# Side-chain changes in a nanobody designed against a DjlA-domain protein

The target is a Bacteroidales protein containing a co-chaperone DjlA N-terminal domain, and the sequence used may be just one of its domains.

Target sequence: MITFTEQEKAVIMLGTASITEADGYGQEPTPEEMKFVQFVQRAIKPTQTAYQLFQNYFHNPVSAYSQIKNISIAKKRMIKTFFVYMCTCDGPINEGEQQALDLLDTLCDFPYMSMGEIENEYKMFFGL

The binder is a 118-residue nanobody, numbered sequentially rather than by an antibody scheme.

Starting sequence: QVQLVESGGGLVQAGGSLRLSCVVSGSDLEFSRVGWYRQAPGKQRELVAAILMRDRTEYVDSVKGRFTISKDNAKKTVYLQMNSLKPEDTADYFCNLLDYNRPFLNVWGQGTQVTVSS

Predicted structure:
């Protein structure tokens, strides 16, 4: 069972927020995106410490992503799965979302994952 | 409870200016996306302007150069300065806040009417 530190939870929260802005037009998150973010947060259960870290990183997100470069590959795979699923939960990945995912891959040093691997990791985490 | 209260709407002649205000209570404006949307009769609600993470601003093309969005985190207030108003800017204007610090709490104000006469 994978459990995240409060710092890792804050990075997850920051990444999902960043993805909602990926289209560059200030569009509302879709209902599917909002449900998914809420679902992830209920599963990872951030405490006040994670919220404080999120607030500290909010204006400098690059420094947050660097904090998880050296975490375990299992944790990186799960976090990447959350970000990819955020983009696909309401349809195909658009250009802005792809650019955001590519940047996160670099900043977080994520491993390569096929879409089949993303789906399997998602099912394992949510017991599907 | 998070509440948004808009003010500053009204009737103005074409070419005139208005400044809308949206006072936020119950949320930290700093860790939120905030914006102004408008809805004319019989039309869908559309984005006018937004302040995103890292204070990036976005505008719909029809208002670029005429409207300016800003915020004051200490006063928990979001502003929309509207210059060079046109009759097609006539609409109900709504303030919106998406609080990233809580599971995407998305809150709308009740709106303020802007009417631009020719």
């Amino acid at each position: 069972m994978i459990t995240f530190t409060e710092q890792e939870k804050a990075v997850i929260m920051l990444g999902t927020a960043s993805i909602t802005e990926a289209d560059g037009y200030g569009q509302e998150p879709t209902p599917e995106e909002m449900k998914f973010v809420q679902f992830v947060q209920r599963a990872i259960k951030p405490t006040q410490t994670a919220y404080q870290l999120f607030q500290n990183y909010f204006h400098n997100p690059v420094s947050a992503y660097s904090q998880i470069k050296n975490i375990s590959i299992a944790k990186k795979r799960m976090i990447k799965t959350f970000f990819v699923y955020m983009c696909t939960c309401d349809g195909p990945i658009n250009e802005g979302e792809q650019q955001a995912l590519d940047l996160l891959d670099t900043l977080c040093d994520f491993p390569y994952m096929s879409m089949g691997e993303i789906e399997n990791e998602y099912k394992m985490f949510f017991g599907l | 409870q998070v509440q948004l209260v808009e003010s500053g709407g009204g009737l103005v002649q074409a070419g005139g200016s208005l400044r809308l205000s949206c006072v936020v209570s119950g949320s930290d404006l700093e860790f939120s996306r905030v914006g102004w949307y408008r809805q004319a009769p019989g039309k869908q609600r559309e984005l006018v302007a937004a302040i995103l993470m890292r204070d990036r601003t976005e505008y719909v093309d029809s208002v670029k150069g005429r409207f300016t969005i800003s915020k004051d985190n200490a006063k928990k207030t979001v502003y929309l300065q509207m210059n060079s108003l046109k009759p097609e800017d006539t609409a109900d204007y709504f303030c919106n806040l998406l609080d990233y610090n809580r599971p995407f709490l998305n809150v709308w104000g009740q709106g303020t009417q802007v009417t631009v006469s020719s």

The site on the target combines helical residues, including Ala17, Glu21, Phe54 and Phe58, with a loop running from Tyr25 to Pro29. All structures and shifts in binding are computed, and none is confirmed by measurement. Each round changes two binder residues in the best design so far and is compared with that design.

## Round 1: Phe31Arg and Leu98Lys

Phe31 in CDR1 rests on target Gln55 and Phe58, and Leu98 in CDR3 on target Pro29. Following these changes, the binder is predicted to bind far more weakly. No reliable pose emerges, but two nonpolar contacts are plausibly poor places for charge.

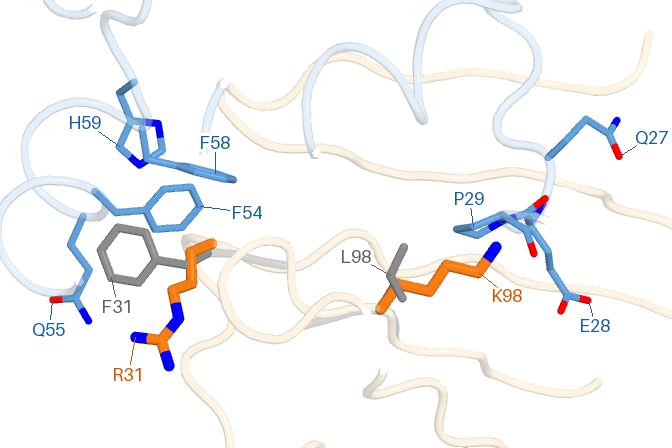
Phe31Arg and Leu98Lys overlaid on the earlier pose near target Pro29 and Phe58, with old side chains gray, new ones orange and target residues blue. These views use one predicted model apiece and draw its polar contacts as dashes; the discussion ignores those that don't recur across predictions.

## Round 2: Arg33Phe and Tyr100Thr

Arg33 in CDR1 hydrogen-bonds to the target backbone at Gly26 and Gln27. Tyr100 in CDR3 lies against target Ala17, Glu21, Phe54 and Phe58, bonding to Thr20 and Glu21. The variant greatly underperforms in predicted binding. Its placement is uncertain, though phenylalanine cannot donate arginine's bonds and threonine probably lacks tyrosine's reach.

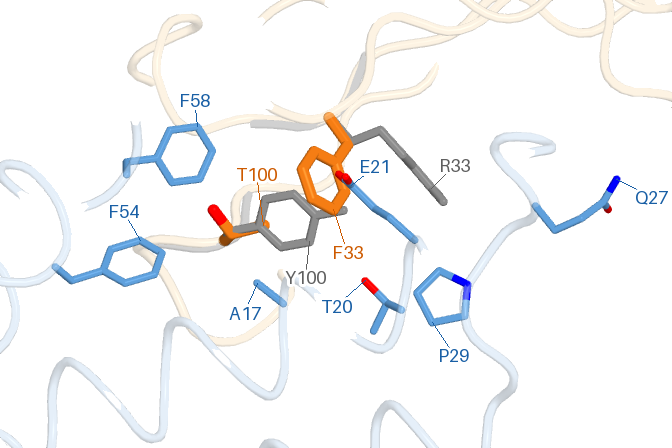
Arg33Phe and Tyr100Thr overlaid on the earlier pose near target Glu21 and Gln27.

## Round 3: Phe31His and Leu52Asp

Phe31 contacts target Gln55 and Phe58, while Leu52 in CDR2 leans on target Glu21. This binder is computed to bind far more weakly. Without a dependable structure, repulsion between Asp52 and that glutamate is only a possibility.

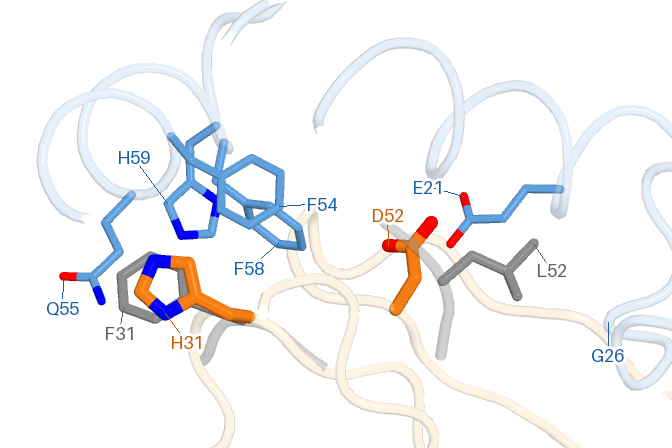
Phe31His and Leu52Asp overlaid on the earlier pose near target Glu21 and Phe58.

## Round 4: Phe31Val and Arg33Leu

Aliphatic groups replace the ring on target Phe58 and the arginine bonded to the target loop. Once this is done, the modelled grip is much looser. The pose is unresolved, and lost aromatic surface or lost hydrogen bonds could be responsible.

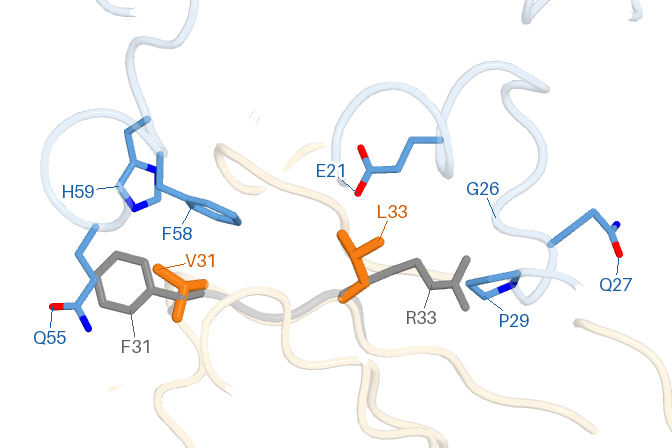
Phe31Val and Arg33Leu overlaid on the earlier pose near target Gly26 and Phe58.

## Round 5: Met53Arg and Asn101Ser

Met53 in CDR2 touches target Ala17, Glu21 and Phe58, and Asn101 in CDR3 bonds to target Gln55. In terms of predicted binding, the pair is a step backward. No trustworthy pose results, although arginine may suit this partly nonpolar patch less well.

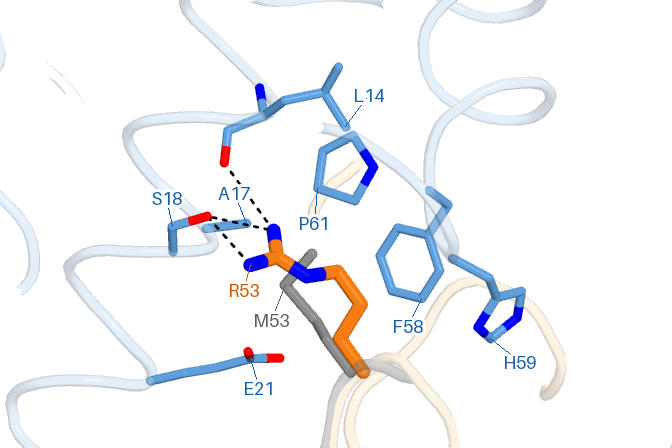
Met53Arg with target Ala17, Glu21 and Phe58.

## Round 6: Tyr100Gly and Asn101Asp

Tyr100 spans target Ala17, Glu21, Phe54 and Phe58, beside Asn101's bond to target Gln55. Following these changes, predicted binding is far weaker. The binder cannot be placed reliably, but removing the ring probably leaves a substantial gap.

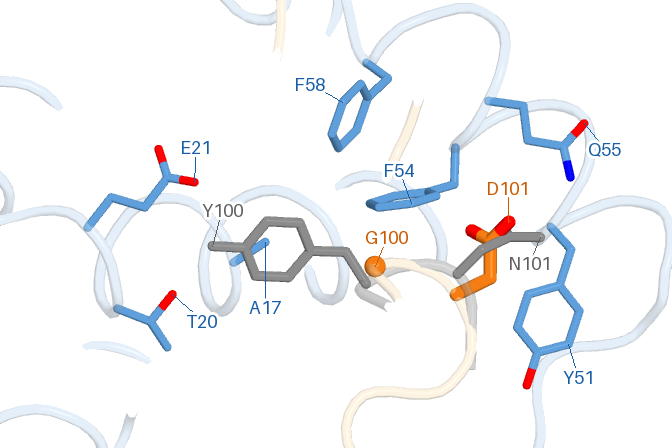
Tyr100Gly and Asn101Asp overlaid on the earlier pose near target Glu21 and Gln55.

## Round 7: Arg54Tyr and Asn101Gly

Arg54 in CDR2 rests on target Pro61, and Asn101 on target Gln55. The binder carrying both changes greatly outperforms the starting design in predicted binding and is carried forward. Tyr54 lies against target Phe58 and hydrogen-bonds to its backbone, while Gly101's backbone bonds to target Gln41. Tyrosine's combination of ring and hydroxyl plausibly helps, though neither change is isolated.

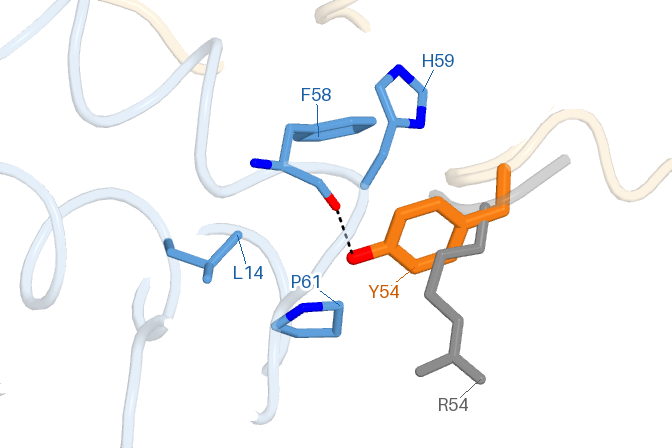
Arg54Tyr with target Phe58, His59 and Pro61.

## Round 8: Tyr54Gln and Phe104Asn

Tyr54 holds target Phe58, and Phe104 in CDR3 covers target Thr16, Thr20, Met34 and Val37. This binder is computed to bind more weakly. Gln54 shifts to target Pro61 and Asn104 to target Gln38, suggesting that small amides replace these rings poorly.

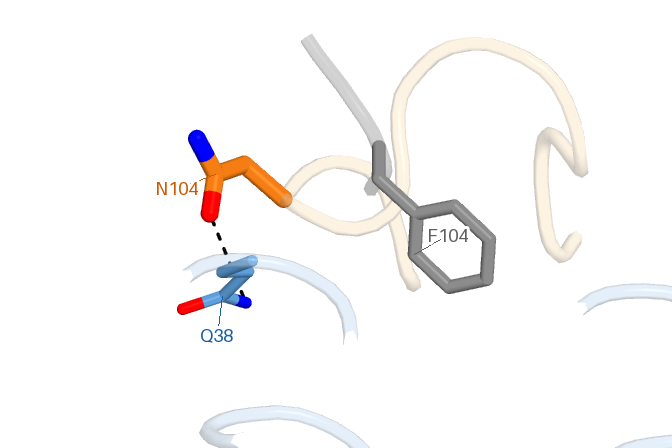
Phe104Asn near target Gln38, with the old binder overlaid on the new pose.

## Round 9: Tyr100Asn and Pro103Val

Tyr100 bonds to target Glu21 and contacts Ala17 and Phe54, whereas Pro103 in CDR3 only grazes target Gln41. With both replaced, the modelled grip loosens. Asn100 touches target Ala17 and Phe58, and Val103 reaches target Thr16 and Ala17. These contacts apparently cannot offset losing the tyrosine and its bond.

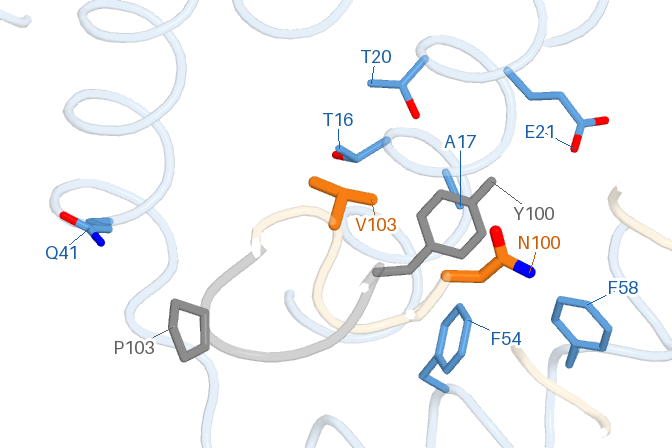
Tyr100Asn and Pro103Val with target Thr16, Ala17 and Glu21.

## Round 10: Phe31Thr and Met53Arg

Phe31 lies on target Phe54, Gln55 and Phe58, and Met53 on target Ala17, Glu21 and Phe58. For predicted binding, the pair is a setback. Thr31 keeps the same partners, and Arg53 bonds to target Ser18 and the Phe58 backbone but leaves Ala17. The binder's Tyr54 loses its hold on target Phe58, which may outweigh the new bonds.

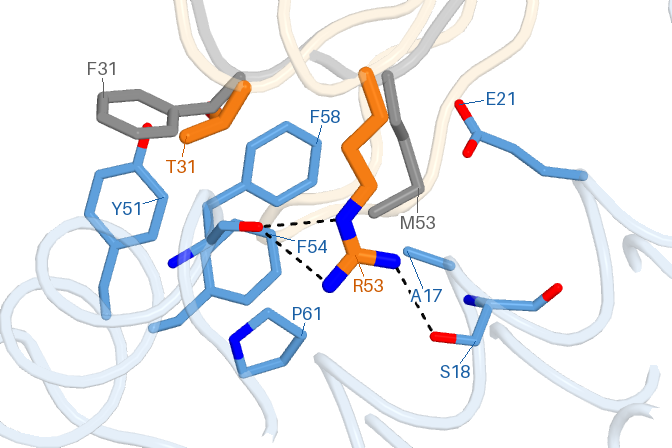
Phe31Thr and Met53Arg with target Ser18, Glu21 and Phe58.

## Round 11: Phe31Tyr and Ala50Ser

Phe31 meets target Phe54, Gln55 and Phe58, while Ala50 in CDR2 just brushes target Gly26. Following these changes, the binder is predicted to bind more strongly and becomes the best design so far. Tyr31 retains the ring contacts and adds a hydrogen bond to target His59, a plausible source of the gain. Ser50 remains marginal, but the binder's Tyr37 and Asn106 now bond to target Glu28, so credit is uncertain.

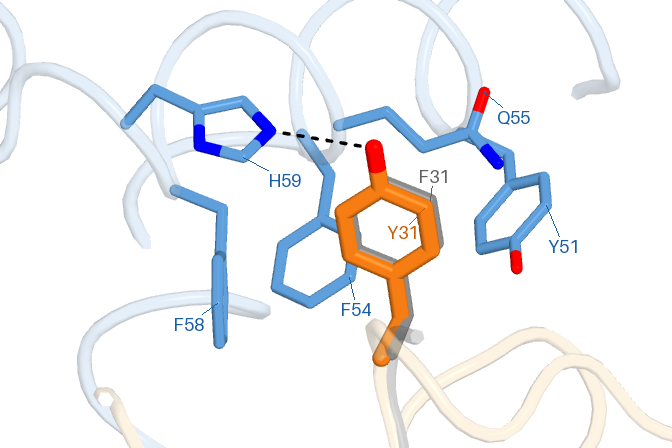
Phe31Tyr with target Phe54, Gln55, Phe58 and His59.

## Round 12: Tyr31Asp and Tyr54Val

Both tyrosines touch target Phe58, with Tyr31 bonding to target His59 and Tyr54 to the Phe58 backbone. The variant falls far short in predicted binding. Asp31 bonds to target Gln55 instead, and Val54 moves to target His59 and Pro61. Losing both rings and their bonds is the likely cost.

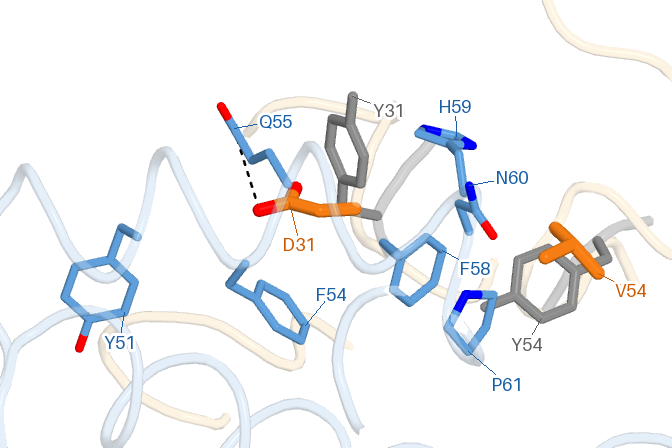
Tyr31Asp and Tyr54Val with target Phe58, His59 and Pro61.

## Round 13: Pro103Arg and Leu105Arg

In CDR3, Pro103 skims target Gln38 and Gln41, and Leu105 skims target Met34. This binder is computed to bind about as strongly as the best design so far, which is retained. Both arginines merely graze target Gln38, probably leaving their charges in solvent.

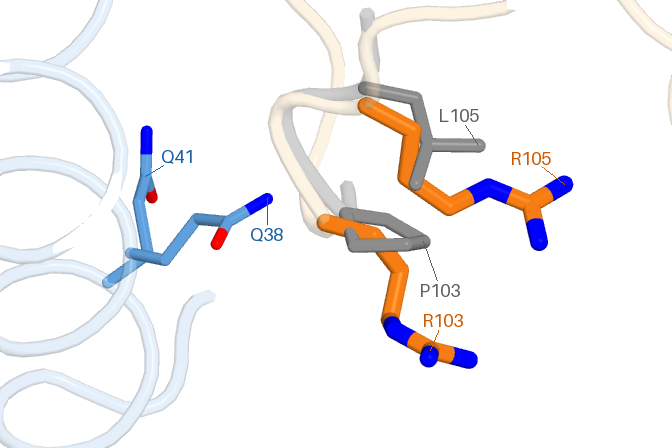
Pro103Arg and Leu105Arg with target Gln38 and Gln41.

## Round 14: Leu52Asp and Glu58Leu

In CDR2, Leu52 contacts target Glu21 and Gly26, and Glu58 contacts target Tyr25. Once both are changed, the modelled grip is far looser. Leu58 keeps its partner, but Asp52 puts negative charge beside target Glu21, and the binder's bonds to target His59 from Glu30 and Tyr31 disappear. Repulsion would also fit round 3.

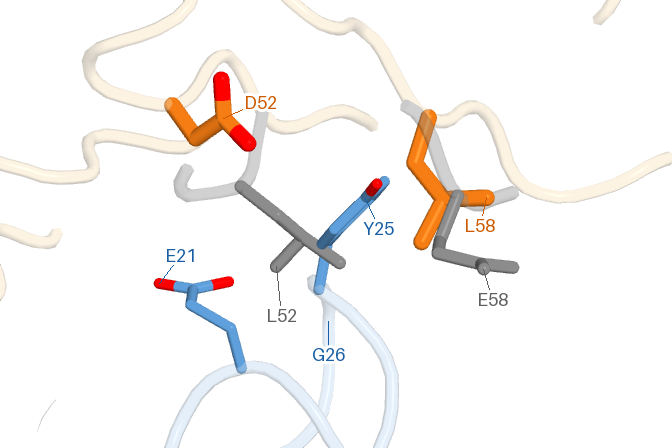
Leu52Asp and Glu58Leu with target Glu21, Tyr25 and Gly26.

## Round 15: Tyr54Phe and Leu98Trp

Tyr54 bonds to the target's Phe58 backbone, and Leu98 rests on target Pro29. In terms of predicted binding, this is a large step backward. Lacking the hydroxyl, the binder's Phe54 moves to target Pro61. Trp98 adds target Thr20 and Met34, yet the binder's Tyr31 loses its bond to target His59. Either the missing hydroxyl or the added bulk may disturb the fit.

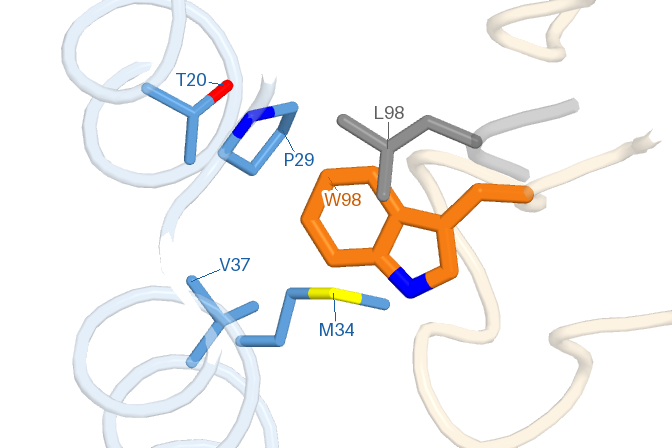
Leu98Trp with target Thr20, Pro29 and Met34.

## Round 16: Ser50Glu and Gly101Asp

Ser50 lightly touches target Tyr25 and Gly26, and Gly101's backbone bonds to target Gln41. Following these changes, predicted binding is far weaker. No reliable pose exists to explain it, although Asp101 also accompanies a large loss in round 6.

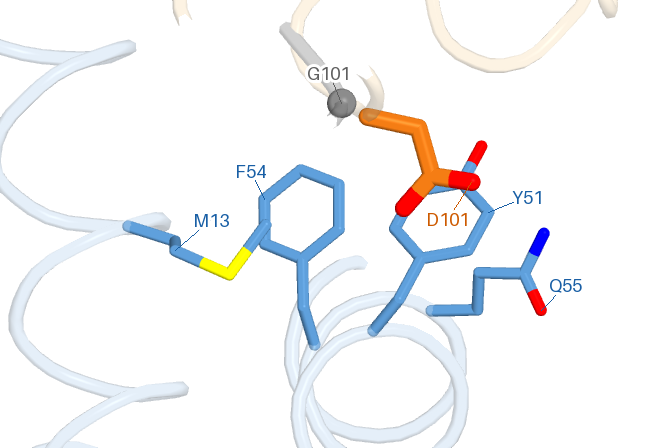
Gly101Asp overlaid on the earlier pose near target Tyr51 and Phe54.

## Round 17: Pro103Phe and Phe104Gln

Pro103 is peripheral, whereas Phe104 covers target Thr16, Thr20, Met34, Val37 and Gln41. The variant underperforms in predicted binding. Phe103 reaches target Met13, Val37, Gln41, Ile44 and Pro46, but Gln104 finds no lasting partner and the binder's Tyr100 loses its bond to target Glu21. A ring at 103 apparently cannot stand in for one at 104.

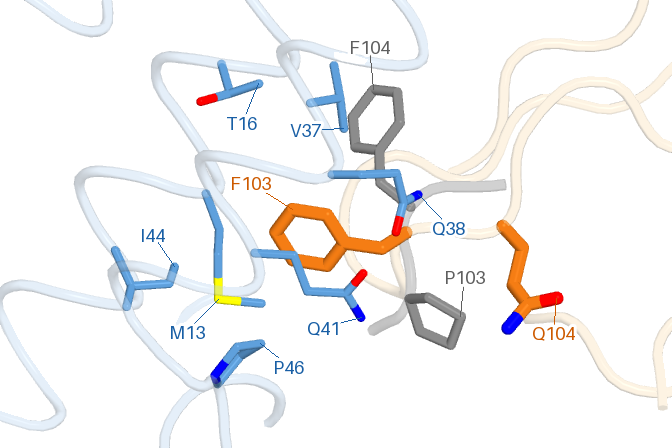
Pro103Phe and Phe104Gln with target Met13, Val37 and Gln41.

## Round 18: Gly101Asn and Pro103Gly

Gly101 bonds to target Gln41 through its backbone, and Pro103 grazes target Gln38 and Gln41. This binder is computed to bind more strongly and is kept. The restored Asn101 now lies against target Tyr51 and Phe54 and bonds to the Tyr51 backbone. Gly103 makes little contact, but its flexibility may permit this arrangement, which the starting asparagine does not adopt.

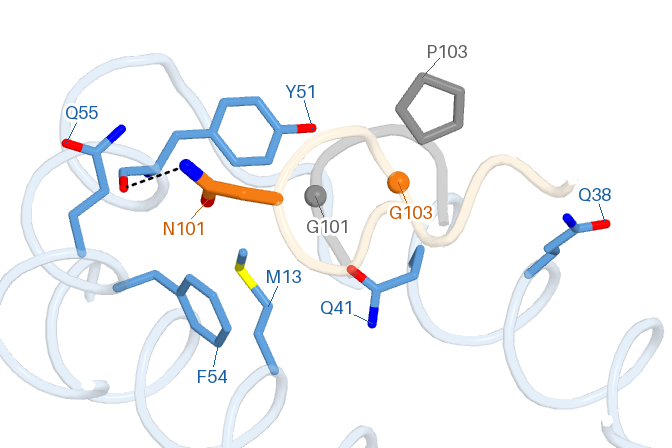
Gly101Asn and Pro103Gly with target Gln41, Tyr51 and Phe54.

## The final design

The round 18 design is the best overall, with a confidently modelled interface and far stronger predicted binding than the start. Its net changes are Phe31Tyr, Ala50Ser, Arg54Tyr and Pro103Gly.

Final sequence: QVQLVESGGGLVQAGGSLRLSCVVSGSDLEYSRVGWYRQAPGKQRELVASILMYDRTEYVDSVKGRFTISKDNAKKTVYLQMNSLKPEDTADYFCNLLDYNRGFLNVWGQGTQVTVSS

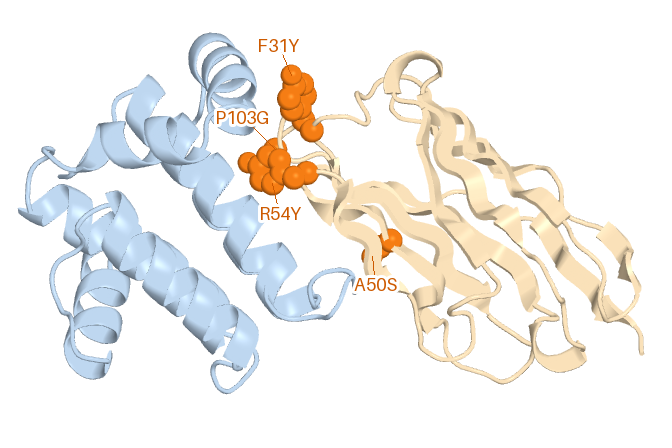
The final complex, with the target pale blue, the binder pale orange and side chains differing from the start as orange spheres.

## What the target wants from a binder

Because changes come in pairs, each preference is an inference. The predictions favor tyrosines at binder positions 31 and 54, whose rings meet target Phe58 while they bond to His59 and the Phe58 backbone, respectively. They also favor keeping Tyr100 against target Ala17, Glu21 and Phe54, and Phe104 on the patch around target Val37.

Around these rings, the favored binder has Arg33 and Ser50 bonding to target backbone, and nonpolar Leu52, Met53 and Leu98. Position 103 appears tolerant, and glycine there pairs well with Asn101.

The predictions disfavor aspartate at binder position 52, beside target Glu21, and at 101, as well as arginine at 53 and smaller or charged replacements for the aromatic residues. New contacts seldom appear to compensate for displacing those rings or their hydrogen bonds.